Side-chain requirements of a minibinder against an RNase H type-1 domain protein

A loop tryptophan, offering both a broad aromatic face and hydrogen-bonding groups, was the most distinctive residue of the site studied here. It belongs to the target, an RNase H type-1 domain-containing protein from Lactobacillus equicursoris, and the binder was a helical miniprotein of 93 residues. All structures were predictions, and every effect on binding was computed from them rather than measured.

Target sequence: MVQMSQINFKIPTDEKDKVVEIFNYYGLDLSTGIKMYLKEVAHTGTIPLKLTPMRTVADADLSPLAPAATNLEKADDPDYFAEVYTAGGGHNNEITDDSPAAWAYLIRINGEDAFDGSGGVPGASSNQMEITAFMEALKKLTELGYTDKKIRFLLNSQYVIQCVQGNWARRSNLDLWHEIDKYLAKFTEFNPAKDIKYTPNHQGLYGTDYVRRLYKDYMKQM

Starting binder sequence: SEEFYKEIVEILVDNYENATPEQKKEIMILLGIAMKQMSGEELANVLKKLSKEHKEKLVVVLEDLLKNEETVEEWLKLSEEQQKAVNYFMKHV

Predicted starting complex, target first:
Amino acid sequence: MVQMSQINFKIPTDEKDKVVEIFNYYGLDLSTGIKMYLKEVAHTGTIPLKLTPMRTVADADLSPLAPAATNLEKADDPDYFAEVYTAGGGHNNEITDDSPAAWAYLIRINGEDAFDGSGGVPGASSNQMEITAFMEALKKLTELGYTDKKIRFLLNSQYVIQCVQGNWARRSNLDLWHEIDKYLAKFTEFNPAKDIKYTPNHQGLYGTDYVRRLYKDYMKQM
Amino acid sequence: SEEFYKEIVEILVDNYENATPEQKKEIMILLGIAMKQMSGEELANVLKKLSKEHKEKLVVVLEDLLKNEETVEEWLKLSEEQQKAVNYFMKHV
Repeated sequence: MVQMSQINFKIPTDEKDKVVEIFNYYGLDLSTGIKMYLKEVAHTGTIPLKLTPMRTVADADLSPLAPAATNLEKADDPDYFAEVYTAGGGHNNEITDDSPAAWAYLIRINGEDAFDGSGGVPGASSNQMEITAFMEALKKLTELGYTDKKIRFLLNSQYVIQCVQGNWARRSNLDLWHEIDKYLAKFTEFNPAKDIKYTPNHQGLYGTDYVRRLYKDYMKQM
Repeated sequence: SEEFYKEIVEILVDNYENATPEQKKEIMILLGIAMKQMSGEELANVLKKLSKEHKEKLVVVLEDLLKNEETVEEWLKLSEEQQKAVNYFMKHV
């Protein structure tokens, strides 16, 4: 039998009500929330508080709109024949058959924008468009006869990267993944461990901005 | 302890299914914080000890975490050893 001790304290009612609301937001009642904190202190031997000021709207990371395309970093690597950017977007909630969703790619060769593409799939999710963008880029590279070239892929989705690298099982969109694998089998110089880079929007790369604008422009026409 | 973090993970994934989109984002962030507090070995042990039901719930949360631009940073902050523990879990569940 574990010995139990009772802990009693008082706090201002308005503070208690606020803390209760916060714990309830995460599905916890007050006592459970307090116990979790105390267990953390006992476990770590530290007091796990963020001792930094609360961020305000003025202090928030309110990134300005992306710089003009002419000023963005190109990030081309001369060791690669091509740099291939992909991105896609759509709705993640309240998706209807009419909800706009689109994908885009940009293939850069020798420091120049060589090929691009975009398309849409009404009712698709953002994740489906990220996967489709990669598949369509592979399809285009295959049509161009570049399957024996050293190509670096700059992907906007970490989920797609983990699945392409084989680190995570593919549990949905299996038809798309099957088609991707059929194309990838033709790419004799591709090393998924080395030839993929994650390129989030806030990094501000030229190619990432290009494909984001391209699929968003497509969505506006849908 | 591993049991403490296992309990935290279980609570987070149990509350995720019926959460609003904003609540789901916060749960994903809290999950990332919890994972970061464990060594890679502790994380692997916690993940291994989850029930089948909780493992399935966790897969959904982790997939959403990597799909969402606002939460993917929690994955990127993990050490290589922590990521390997999660990768092994995500490959084999």

In the starting model, the binder's fourth, fifth and sixth helices gathered around this tryptophan, W168, and nearby target residues including Q158, Y159 and R171. Its first two helices met a separate patch running from target Y25 to H43. Each candidate carried one binder mutation and was compared with the reference, the best design up to that point, initially the starting sequence.

The first candidate was Q23E. Binder Q23, in the second helix, lay against target Y25 and shared a hydrogen bond with it that involved the backbone. The modelled interface was about as good as before, and the reference stood. The glutamate held no steady target contact and the binder shifted, suggesting that the original interaction was dispensable.

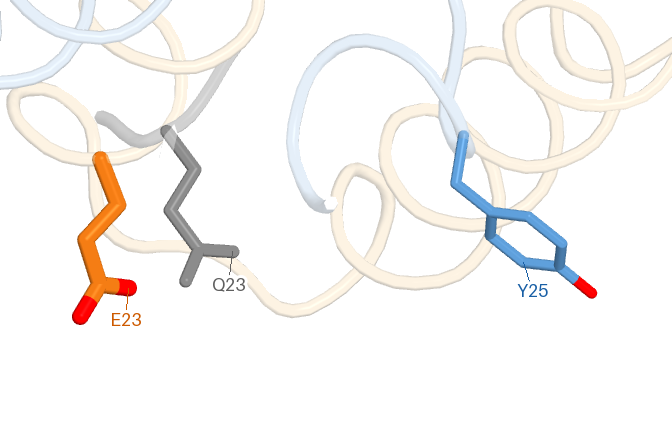
Q23E beside target Y25, with the old side chain in gray, the new one in orange and target residues in blue. In every panel, a dashed line is a polar contact in that particular model; a bond that most other predictions lack is treated as absent in the text.

E63Q replaced a glutamate of the fourth helix that rested against target Y159 and W168. The predicted effect was strongly negative. The binder could no longer be placed reliably, leaving no new contacts to interpret. Glutamine has nearly the shape of glutamate, so the lost charge was a plausible cause, particularly with target R171 nearby.

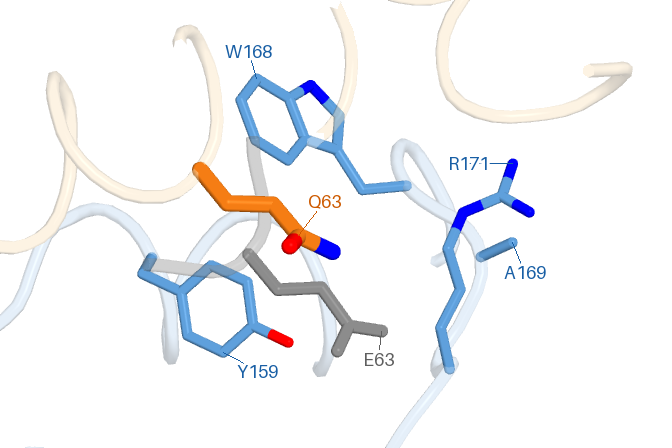
E63Q with target Y159, W168 and R171.

E63V put a short, branched hydrocarbon in place of the same glutamate, against the same two aromatic residues. The modelled interface deteriorated sharply, and the position of the binder was uncertain. Hydrophobic character was apparently no substitute for the reach and charge of glutamate.

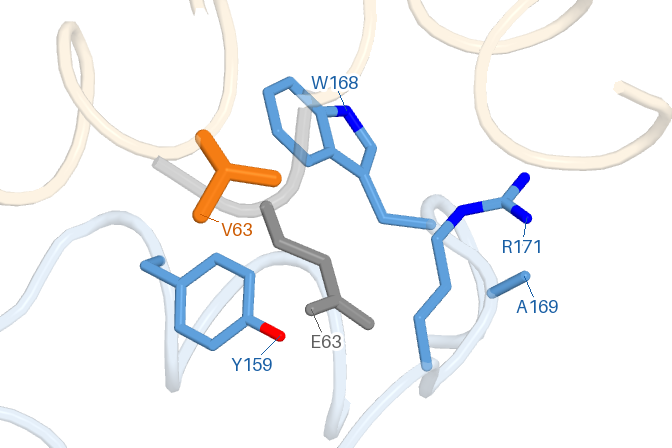
E63V with target Y159, W168 and R171.

In the sixth helix, M90L altered a methionine that lay on target W168 and made backbone hydrogen bonds with A169 and R171. Its predicted effect was severely negative, and no dependable binding arrangement emerged. Leucine is similarly hydrophobic but branched, and may have been unable to fit the ring as the slender, flexible methionine did.

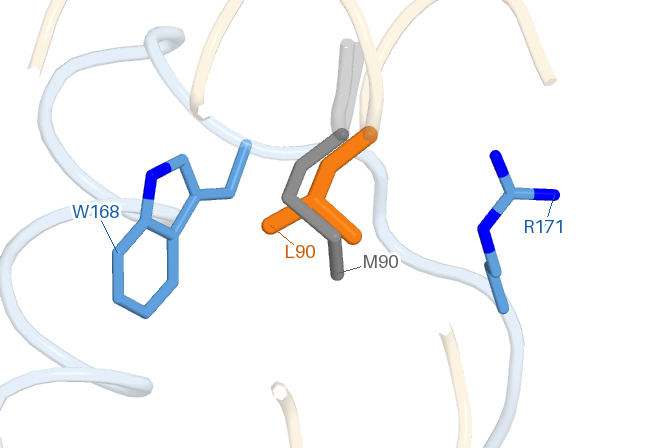
M90L with target W168 and R171.

E63A cut the glutamate adjoining target Y159 and W168 back to a methyl group. The modelled interface deteriorated, though less than with glutamine or valine. Alanine still touched Y159 but not W168, and binder W75 also lost its contact with W168. The result was consistent with a need for glutamate, although the contacts did not explain why alanine was the milder substitution.

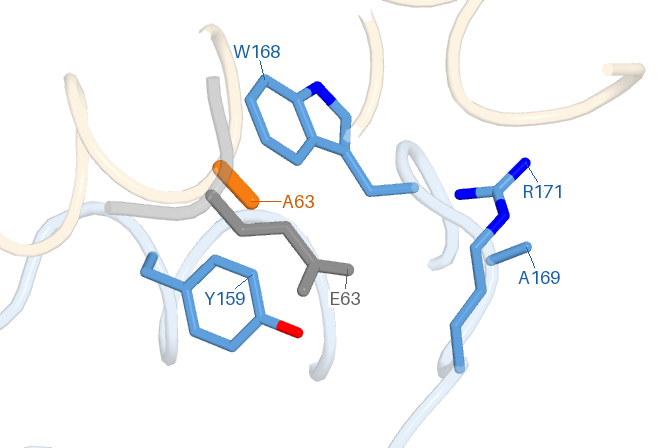
E63A with target Y159, W168 and R171.

K67E reversed the charge of a fourth-helix lysine in contact with target N127 and Y159. The predicted effect was neutral, and the starting design remained the reference. The glutamate retained only N127, the binder moved, and its L66 parted from target Q162. A positive charge therefore seemed unnecessary here.

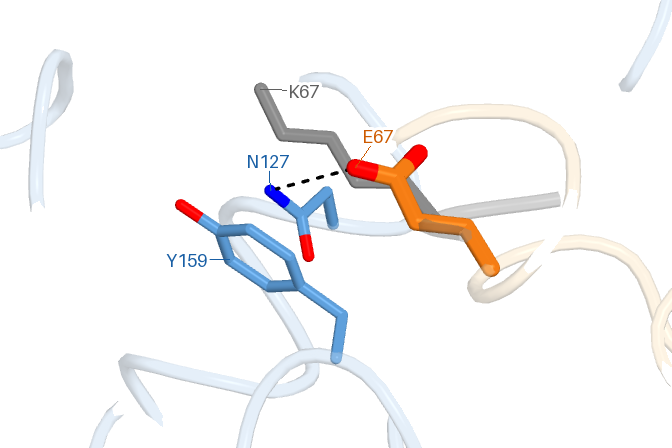
K67E with target N127 and Y159.

In the first helix, I11K exchanged an isoleucine that leaned on target L28 for a lysine. The modelled interface improved, and this candidate became the reference. The lysine lay against target G27, and the binder settled in a different position. A long, flexible chain with a charged tip may suit this loop better than a branched hydrophobe, but the gain could equally have come from the repositioning.

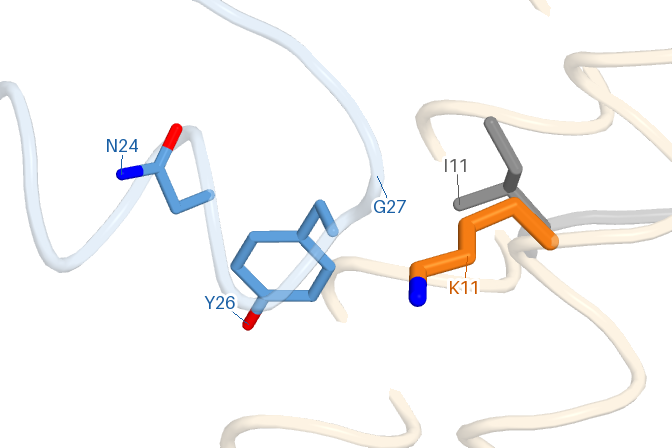
I11K with target N24, Y26 and G27, the old binder laid onto the new pose.

W75T, made on the I11K background, removed a fifth-helix tryptophan that contacted target Q158 and W168. A large negative effect was predicted, with no trustworthy placement of the binder. Threonine is probably too small to cover the surface that the indole ring shared with these residues, and the binder's own packing may also have suffered.

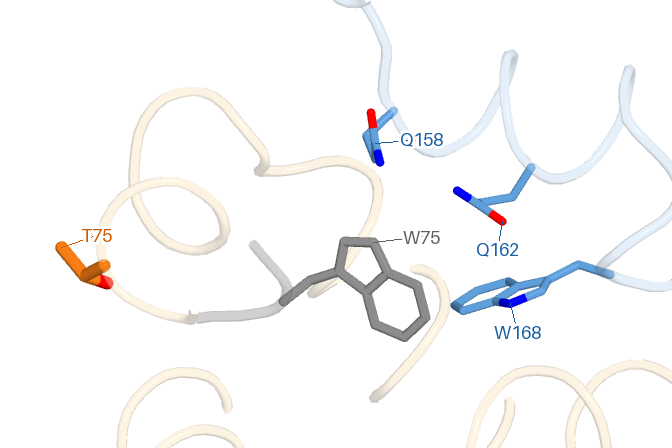
W75T with target Q158, Q162 and W168, the variant laid onto the earlier design's pose.

K91Y concerned a sixth-helix lysine that only grazed target G166, N167, A169 and R171. The modelled interface neither improved nor deteriorated appreciably, and the mutation was not kept. Tyrosine settled against N167, while binder V93 lost its backbone hydrogen bond to R171, so gain and loss may have cancelled.

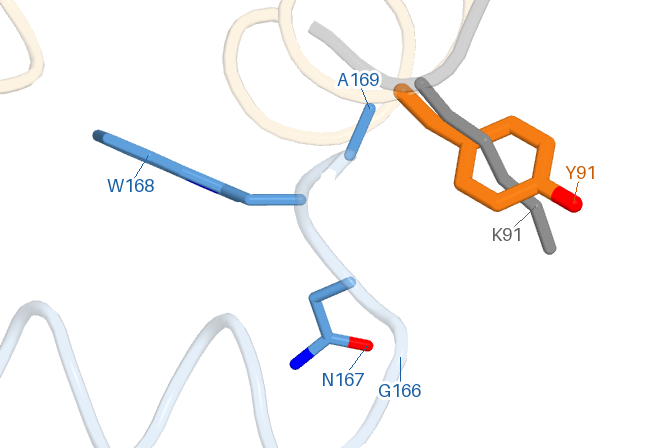
K91Y with target G166, N167, W168 and A169.

V72L lengthened a fifth-helix valine that sat against target Q158. The predicted effect was strongly negative, and the complex could not be modelled with confidence. Crowding was a likely reason, since leucine extends farther from a helix that already lay close to the target.

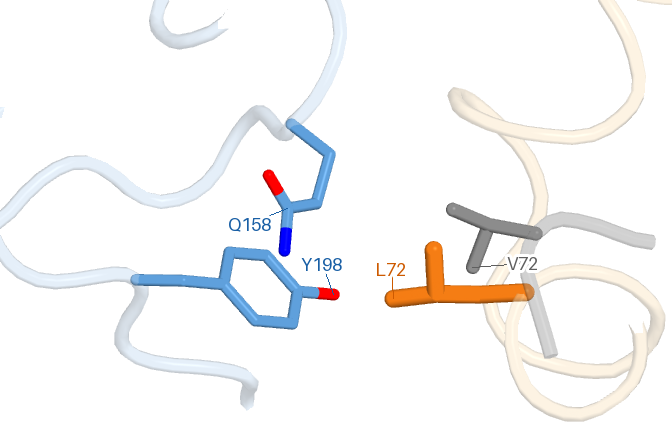
V72L with target Q158 and Y198.

At the adjacent position, E73H replaced a glutamate that brushed target H202. The modelled interface was essentially unchanged, and the reference was retained. Histidine found no persistent partner on the target, which suggested that this position contributed little in that design.

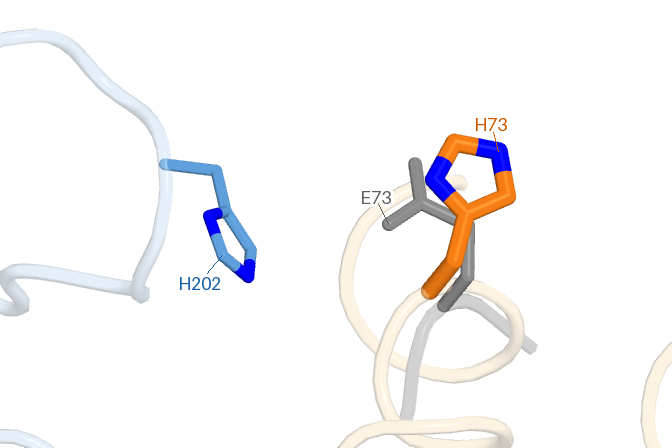
E73H with target H202.

E63D shortened the fourth-helix glutamate by one methylene group. In the I11K reference, this residue formed a salt bridge with target R171 as well as contacting Y159 and W168. The modelled interface deteriorated greatly. Aspartate lost the salt bridge and scarcely reached the rings, and a contact gained between binder L76 and target Q158 did not compensate. Together with the earlier substitutions, this implied that the position needed both the charge and the length of glutamate.

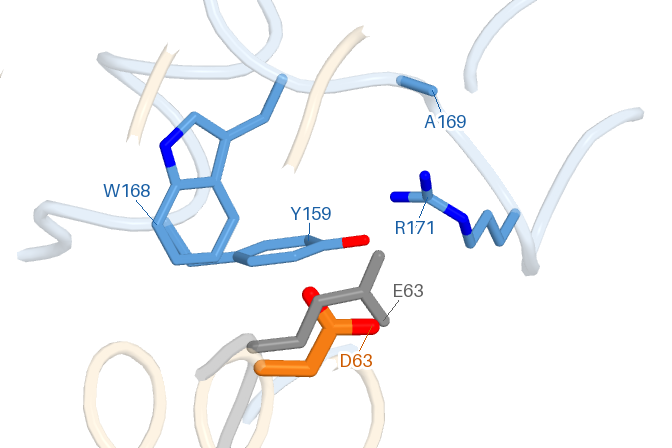
E63D with target Y159, W168 and R171.

M90L was then examined on the I11K background, where the methionine still covered target W168 and its backbone still bonded to A169 and R171. Once more the predicted effect was heavily negative and the placement unreliable. The apparent intolerance of a branched side chain thus survived the repositioning of the binder.

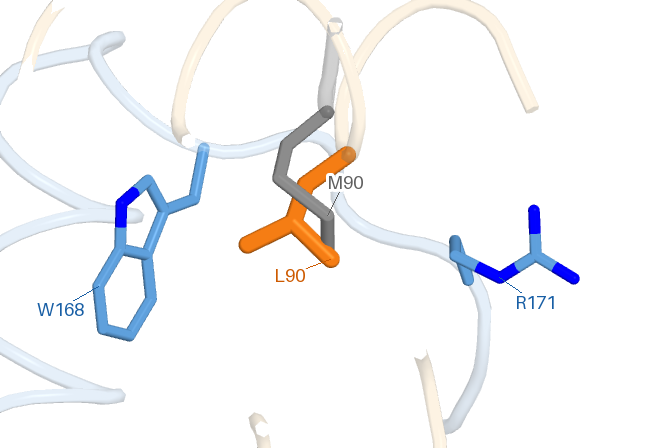
M90L in the I11K design, with target W168 and R171.

V72A trimmed the valine that touched target Q158. The predicted effect was positive, and I11K+V72A became the reference. Alanine made only slight contact with Q158 and Y198, but hydrogen bonds appeared elsewhere, one joining the backbones of binder L66 and target Y159, another linking binder K91 to the backbone of target G166. Given the leucine result, less bulk here probably allowed the surrounding helices to seat more closely.

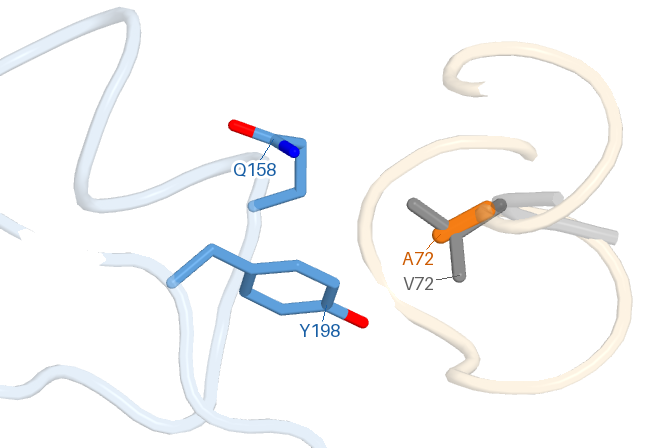
V72A with target Q158 and Y198.

A34G removed a second-helix methyl group that was in marginal contact with target M36. The modelled interface held level, and the mutation was not carried forward. Glycine remained just as marginal, and binder I8 lost contact with target L28. The methyl group seemed to add little to the interface.

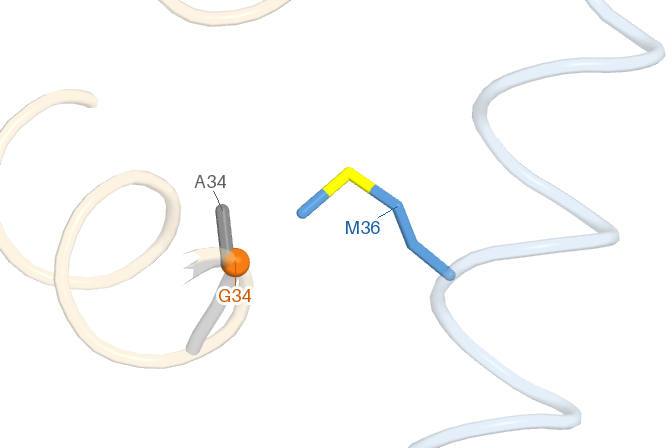
A34G with target M36.

N87R enlarged a sixth-helix asparagine that lay against target N167 and hydrogen-bonded to W168. The predicted effect was negative. Arginine touched both residues but lacked the hydrogen bond. Binder V86 gained a contact with W168, whereas binder E63 lost its own and I8 parted from target L28. The long side chain probably disturbed the arrangement around the tryptophan, where a compact amide had fitted.

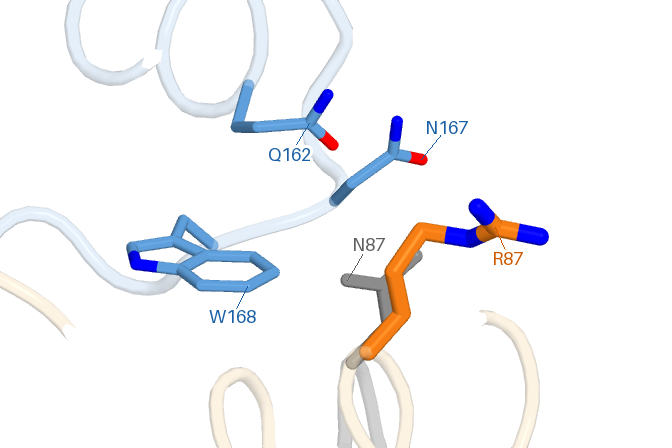
N87R with target Q162, N167 and W168.

I33V shortened a second-helix isoleucine resting on target M36 and E40. No meaningful effect was predicted, so the reference stayed in place. Valine only skimmed the two residues, suggesting that close packing at this spot was not essential.

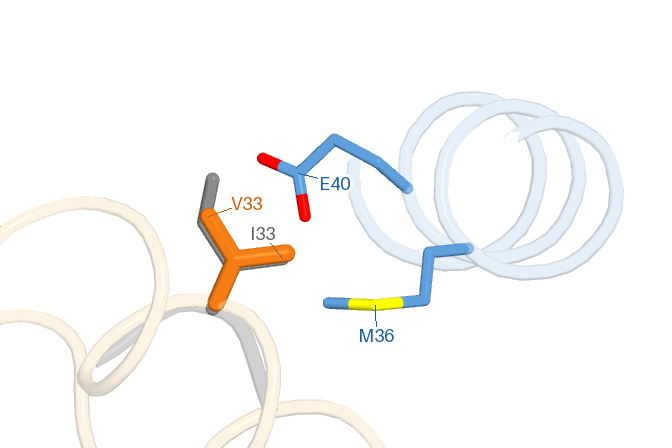
I33V with target M36 and E40.

M90K gave a charged, unbranched side chain to the position where methionine lay on target W168 and made backbone hydrogen bonds with A169 and R171. The modelled interface deteriorated drastically, and the binder had no well-defined position. Lysine would bring a positive charge close to R171 and into a largely nonpolar contact. With leucine also disfavored, the site appeared to require a chain that was both unbranched and hydrophobic.

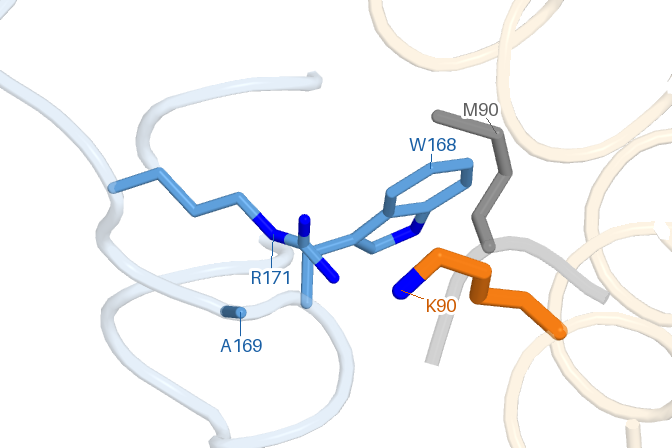
M90K with target W168, A169 and R171.

The best design overall was I11K+V72A, whose interface was predicted with confidence and was greatly improved over that of the starting design.

Final binder sequence: SEEFYKEIVEKLVDNYENATPEQKKEIMILLGIAMKQMSGEELANVLKKLSKEHKEKLVVVLEDLLKNEETAEEWLKLSEEQQKAVNYFMKHV

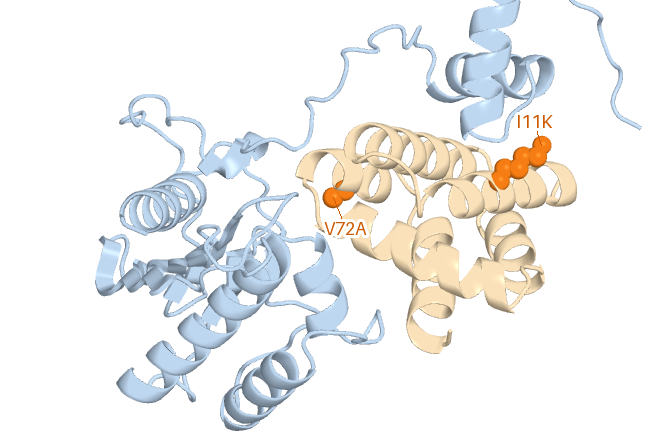
The final complex, with the target in pale blue, the binder in pale orange and the side chains that differ from the start as orange spheres.

The predictions favored a binder that fitted closely around target W168. They called for glutamate at binder position 63, long enough to lie along Y159 and W168 and pair with R171, and for methionine at 90 and a large aromatic residue at 75, both against W168. At 87 they preferred a compact amide that could hydrogen-bond to W168, and at 72, facing Q158, a side chain as small as alanine. Binder L66, amid target Q158, Y159, Q162 and W168, and binder E69, hydrogen-bonded to target N201 and H202, also formed part of the modelled interface, although neither was varied.

On the other patch, the predictions favored lysine over isoleucine at binder position 11, beside target G27. The substitutions tried at binder positions 23, 33 and 34 made little difference, as did those at 67, 73 and 91 around the main patch. The changes to avoid, according to the models, were neutralizing or shortening E63, introducing branching or charge at 90, shrinking W75, and adding bulk at 72 or 87.